# A nanobody against a molybdopterin synthase sulfur carrier

A glycine ends the sulfur carrier subunit of *Marinagarivorans* molybdopterin synthase, completing the Gly-Gly tail that carries sulfur in this family.

Target: MSSIKLCFFAALSESLGVRDENYPLDSTISLDALKKALTQRGQHWQALADPSILCAINQEMAAGNPDINPNDEVAFFPPVTGG

Starting nanobody: DVQLVESGGGLVQAGGSLRLSCAASGFDFNTDISYWGRQAPGKGREWVSGIVDDGSFAAYASSVKGRFTISRDNAKNTLYLQMNNLKPEDTALYYCVKDVPRPSSSTTDYQGYEYWGQGTQVTVSS

Co-folded model of the target and the binder:
């Protein structure tokens, strides 16, 4: 059984009530598809639809809409504004 | 009051290493994210690396991944950036930032109060 590790950080994890989870995944999906699936869980998950939420895949900041593969680690955290 | 003081910058030859420190004072918020940014002369600010408050997760810009390591020592309330295999394009003013979430009526707004250090200059000669 293949999966990815989802991690949620800072006030995002507090808002969602989840720090991390294993998410079943047997084939490649896009980051946008993953976000869409997560927002379907309920109203408080819609925070992930905010384009300012940062995402890292295997500890590297995502740009655009990259692919996510089984066994990846995907993290979401609050934006960096730089001022 | 939150204060951030960076140190450890300097002049180094390409291929060398430096370790930056950011001493923080103020409240220790368990929901805080700490990160390093940099600004090269005549360029905009660039996000470099971030780490969560308990140190369990870190992320890196693609330009530095594999060369830089962010860490924190909660007992010393200090953020570190270990920079290895430095390149001339790493030349910049490096600064630490602490982003403190604020309460919001919207679940989509995670902008909070930002606290900035003065920065420490890193110069990498070829």
């Amino acid at each position: 059984m293949s999966s990815i590790k989802l991690c949620f950080f800072a006030a995002l994890s507090e808002s969602l009530g989840v720090r991390d989870e294993n998410y079943p995944l047997d084939s490649t999906i896009s980051l946008d598809a993953l976000k869409k699936a997560l927002t379907q869980r309920g109203q408080h998950w819609q925070a992930l639809a905010d384009p300012s939420i940062l995402c890292a895949i295997n500890q590297e900041m995502a740009a655009g809409n990259p692919d996510i593969n089984p066994n990846d680690e995907v993290a979401f955290f609050p934006p960096v504004t730089g001022g | 009051d939150v204060q951030l003081v960076e140190s450890g910058g300097g002049l180094v030859q390409a291929g060398g290493s430096l370790r930056l420190s950011c001493a923080a004072s103020g409240f220790d918020f368990n929901t805080d994210i700490s990160y390093w940014g940099r600004q090269a002369p005549g360029k905009g600010r660039e996000w470099v690396s971030g780490i969560v408050d308990d140190g369990s997760f870190a992320a890196y810009a693609s330009s530095v991944k594999g060369r830089f390591t962010i860490s924190r020592d909660n007992a010393k309330n200090t953020l570190y950036l270990q920079m290895n295999n430095l390149k001339p394009e790493d030349t910049a003013l490096y600064y630490c930032v602490k982003d403190v979430p604020r309460p919001s009526s919207s679940t989509t707004d995670y902008q909070g109060y930002e606290y900035w250090g003065q920065g420490t200059q890193v110069t990498v000669s070829s």

All structures here are predicted, and each outcome comes from comparing computed interface scores rather than from experiment. Numbering is sequential along each chain, and residues belong to the nanobody unless marked as the target's. Each step modifies the parent sequence, the best design so far.

## Step 1

What follows from T108G and E114D, when Thr108 has no steady contact and Glu114 packs against target Thr81, hydrogen-bonding to its backbone and side chain?

The score is about level, so the parent stays. Gly108 makes no contact, and the shorter Asp114 keeps only the side-chain bond, which apparently suffices.

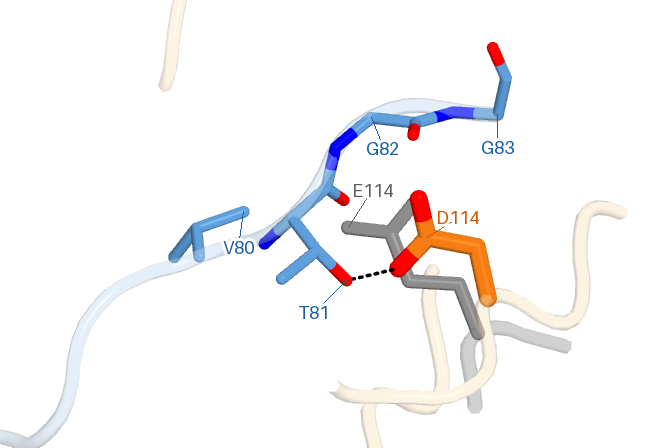
E114D beside target Thr81, with the old side chain gray, the new orange and target residues blue. Each close-up shows one of several predicted models, with close polar atoms joined by dashes; the text counts only contacts that most of the models share.

## Step 2

Thr31 sits free of the target, and Asp99 grazes target Pro79. How do T31V and D99P fare?

The calculation has no real preference. Neither new residue engages the target, suggesting that both positions are peripheral.

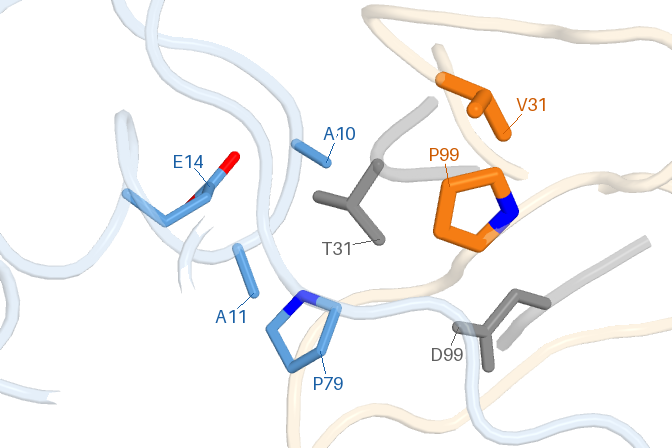
D99P and T31V with target Ala10, Ala11, Glu14 and Pro79.

## Step 3

Ala58 brushes target Gln59, while Tyr110 in CDR3 rests on target Ala11, Ile53 and Pro78. What do A58V and Y110F do?

The variant roughly ties with its parent. Val58 remains marginal, and Phe110 retains only target Ala11. The hydroxyl seems dispensable in this setting.

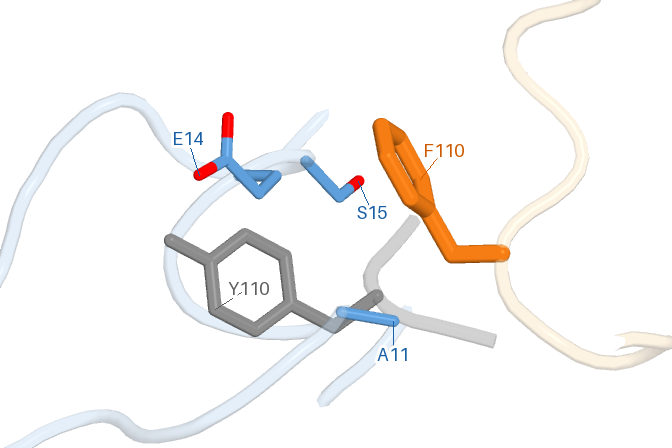
Y110F near target Ala11, Glu14 and Ser15, with the old binder overlaid on the new pose.

## Step 4

Tyr35 touches target Val80, and Phe57 in CDR2 covers target Phe9, Gln59, Glu73, Ala75 and Phe77. What comes of Y35W with F57Y?

The pair is superior by the score and enters the parent sequence. The larger Trp35 also reaches target Leu54 and Phe77, while Tyr57 keeps its packing and hydrogen-bonds to the backbone of target Gln59. Either gain could be responsible.

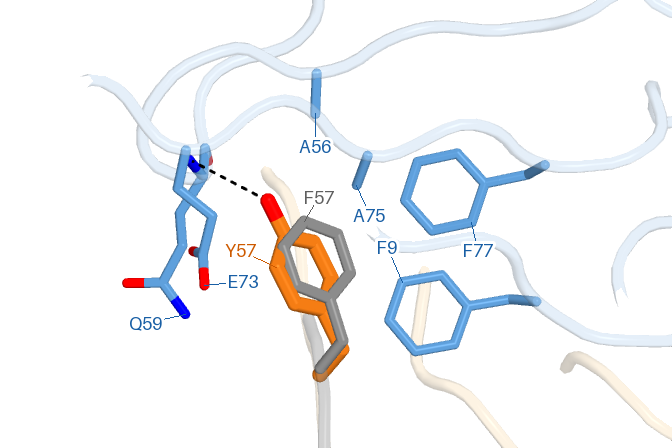
F57Y among target Phe9, Gln59 and Phe77.

## Step 5

Tyr57 covers that same patch, Tyr110 meets target Ala11, Ile53, Pro78 and Pro79, and Tyr113 has no steady partner. What about Y57D, Y110S and Y113D?

The calculation strongly disfavors them and cannot place the binder reliably. Removing two packed rings is the likely cause, though their effects cannot be separated.

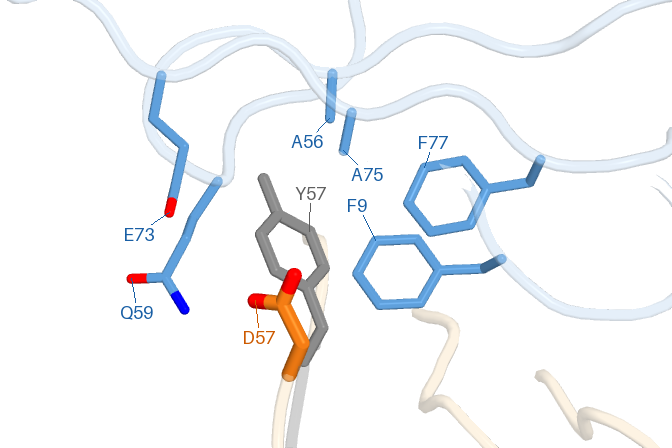
Y57D overlaid on the parent pose, near target Phe9, Gln59 and Phe77.

## Step 6

What happens when Y113A alone trims the unengaged Tyr113?

The score hardly moves, and the parent is retained. Ala113 is equally unengaged, although Thr107 gains a backbone hydrogen bond to target Ser15. This ring appears unnecessary.

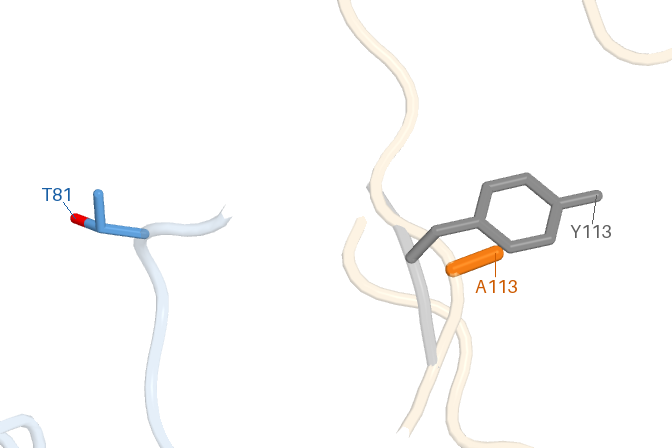
Y113A near target Thr81.

## Step 7

How does Y57M fare, replacing the ring that lies against target Phe9, Gln59, Glu73, Ala75 and Phe77?

It is inferior by the score. Met57 touches target Cys7, Phe9 and Glu73 but gives up the other contacts, and Ala58 loses its backbone bond to target Gln59. A flexible chain probably covers this surface less well than a flat ring.

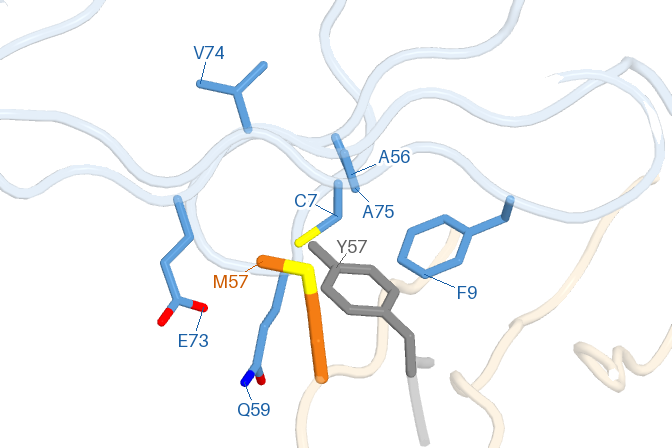
Y57M with target Cys7, Phe9 and Glu73.

## Step 8

Asp32 touches target Ala10 near the like-charged target Glu14, and Tyr110 lies on target Ala11, Ile53, Pro78 and Pro79. What results from D32L and Y110E?

The calculation disfavors the pair. The binder shifts, and neither new residue holds a contact. Glutamate plausibly suits the nonpolar patch poorly, but Leu32 may share the blame.

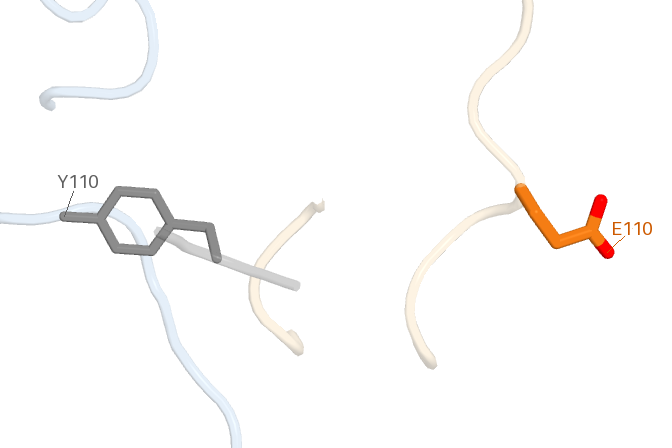
Y110E, with the old binder overlaid on the new pose and no target residue near enough to draw.

## Step 9

Tyr113 still lacks a steady partner. Where does Y113N rank?

It comes out about even and is not kept. Asn113 stays free of the target, and new contacts between framework Arg45 and target Gly83 bring no evident benefit.

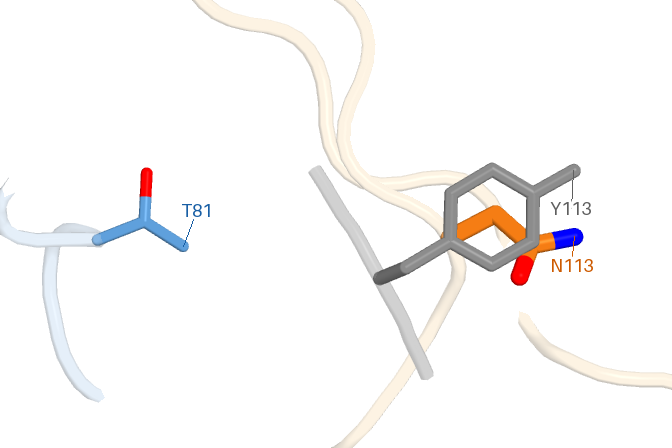
Y113N near target Thr81.

## Step 10

Asp32 meets target Ala10, Tyr57 spans target Phe9 and Phe77, and Gly112 skims target Thr81. What is the effect of D32N, Y57E and G112N?

The result is far inferior by the score, with no dependable binding geometry. As in step 5, an acid replaces the ring near target Glu73, so lost packing and repulsion are plausible, though the other substitutions may contribute.

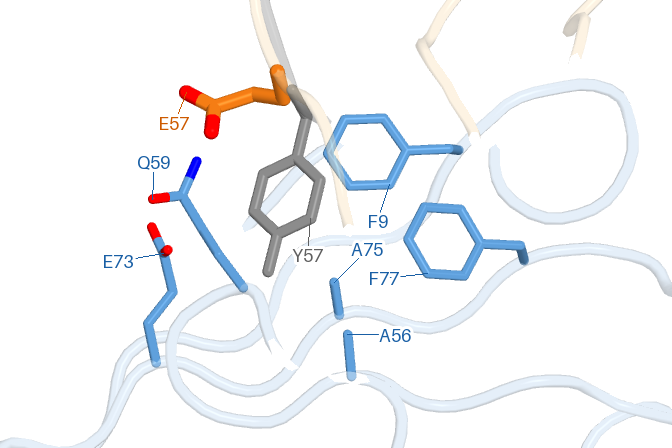
Y57E overlaid on the parent pose, near target Phe9, Glu73 and Phe77.

## Step 11

Ala58 hydrogen-bonds through its backbone to target Gln59. What does A58T change?

Threonine is favored by the calculation and carried forward. It preserves that bond and adds another to the same glutamine through its hydroxyl. This likely explains the gain, since similarly sized valine brought none in step 3, albeit alongside Y110F.

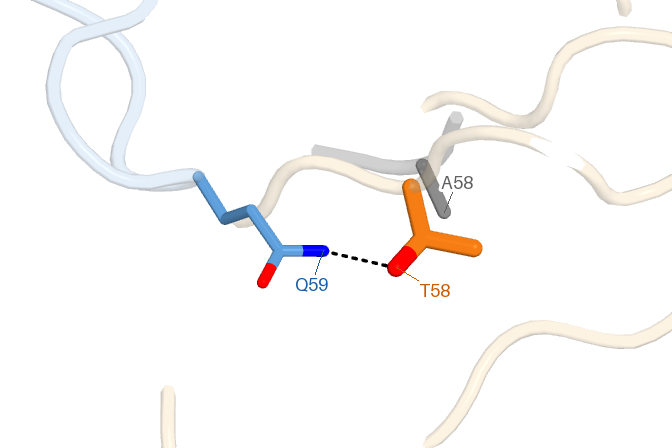
A58T beside target Gln59.

## Step 12

Ile33 in CDR1 contacts target Ala10, Phe77 and Pro78, while Tyr57 bonds to the backbone of target Gln59. How do I33L and Y57F compare?

They are heavily disfavored by the calculation. Leu33 keeps only target Phe77, Phe57 packs without the bond, and Trp35 loses target Leu54, Met61 and Phe77. Altered branching at position 33 may disturb neighboring packing, with the missing hydroxyl a possible further cost.

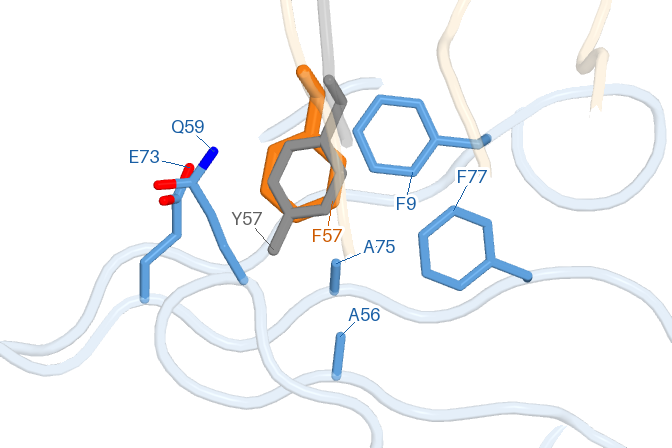
Y57F among target Phe9, Gln59 and Phe77.

## Step 13

Thr107 has no steady contact, while Glu114 packs against target Val80 and Thr81 and hydrogen-bonds to target Thr81 and Gly82. What follows T107H and E114S?

This variant is superior by the score and becomes the parent sequence. His107 is unengaged, but Ser114 bonds to target Thr81 through both backbone and side chain. Tyr110 gains target Leu12, and Gln111 gains target Pro79 and Thr81. The smaller serine may let CDR3 settle closer, although its effect is not isolated.

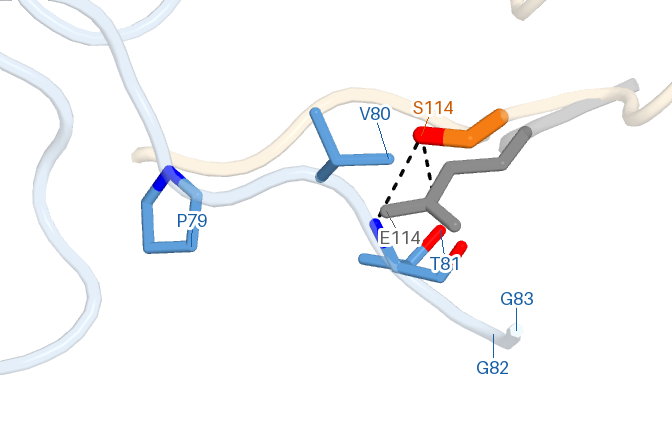
E114S along the target tail, Pro79 to Gly83.

## Step 14

Tyr110 now sits among target Leu12, Ala47, Asp50, Ile53 and Pro79, hydrogen-bonding to the aspartate, and Tyr113 grazes target Thr81. What about Y110M with Y113L?

By the score, the pair is inferior. Met110 touches target Ala11, Leu12, Ala47 and Pro79 but misses Asp50 and Ile53, and Tyr57 loses its hydrogen bond. Leu113 remains marginal at a previously tolerant position, making methionine the likelier cause.

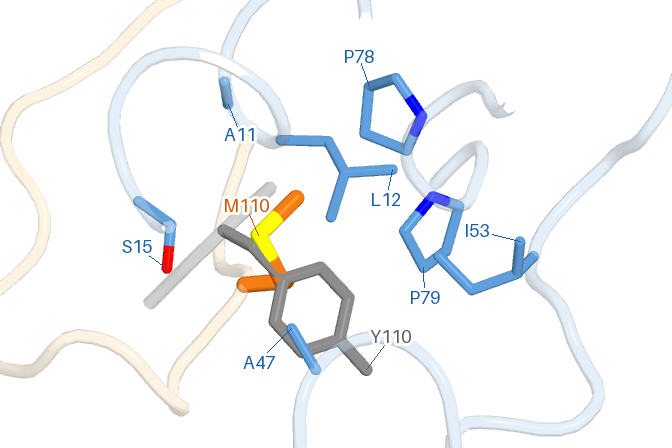
Y110M among target Ala11, Leu12, Ala47 and Pro79.

## Step 15

Ile33 touches target Ala10 and Phe77, Val52 meets target Phe9, and Gly112 brushes target Ala11 and Thr81. How do I33M, V52N and G112D fare?

The calculation favors the trio, and all are kept. Met33 bridges target Phe9 and Phe77, Asn52 retains target Phe9, and Asp112 makes only glancing contacts. Better coverage of the two rings may outweigh the accompanying loss of Tyr57's hydrogen bond, but no single substitution can be credited.

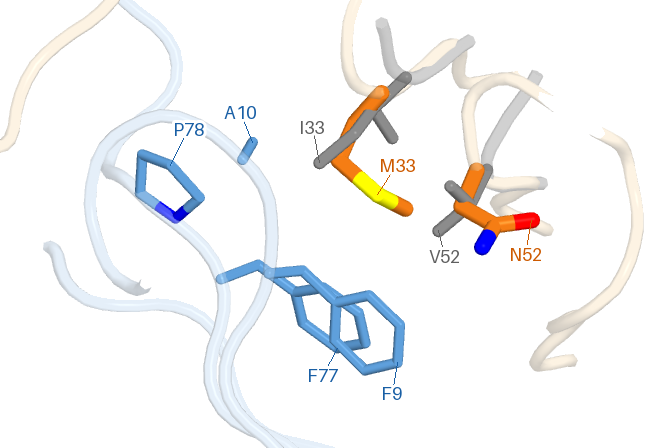
I33M and V52N with target Phe9, Ala10, Phe77 and Pro78.

## Step 16

Ala59 lies against target Gln59 and Met61, Tyr110 bonds to target Asp50, and Tyr113 skims target Thr81. What comes of A59D, Y110F and Y113I?

The variant is far inferior by the score, and its placement is uncertain. Asp59 may bring unwelcome charge near target Glu60. Phe110, tolerated in step 3, would also now forfeit a hydrogen bond.

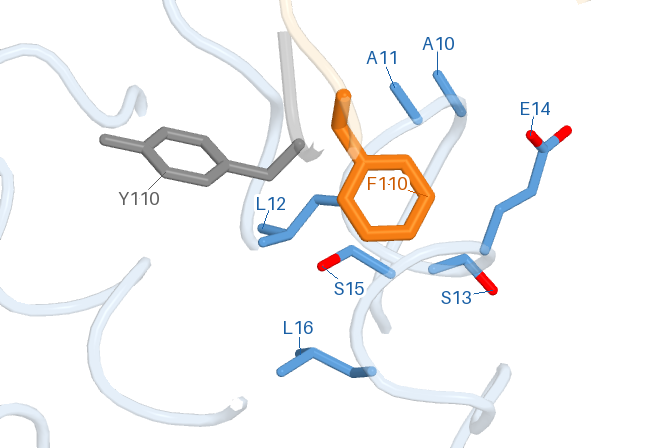
Y110F overlaid on the parent pose, near target Ala11, Leu12 and Ser15.

## What this target wants

The best design comes from step 15 and is far superior to the start by the score, with a confidently predicted interface. It carries I33M, Y35W, V52N, F57Y, A58T, T107H, G112D and E114S.

Final nanobody: DVQLVESGGGLVQAGGSLRLSCAASGFDFNTDMSWWGRQAPGKGREWVSGINDDGSYTAYASSVKGRFTISRDNAKNTLYLQMNNLKPEDTALYYCVKDVPRPSSSHTDYQDYSYWGQGTQVTVSS

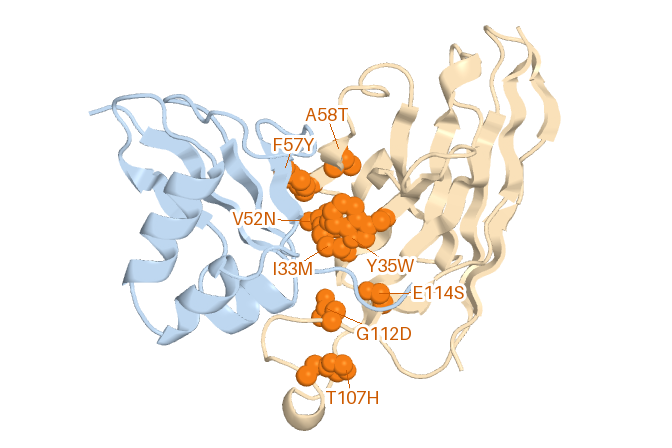
The final complex, with the target pale blue, the binder pale orange and substituted side chains as orange spheres.

The predictions favor broad nonpolar cover of target Phe9, Leu54, Phe77 and Val80, supplied by Met33, Trp35, framework Trp47 and an aromatic ring at 57. Beside this core, they favor threonine at 58 near target Gln59, while Tyr60 pairs backbone to backbone with target Gln59 and Met61.

In CDR3, the favored design uses Tyr110 to combine packing with a bond to target Asp50, and holds the target's tail with small, polar Ser114 and framework Trp116. Position 113 appears tolerant.

The predictions argue against methionine at 57. They also disfavor variants with acids at 57, 59 or 110, other nonaromatic residues at 110, or leucine at 33, although those substitutions were tested only in combinations.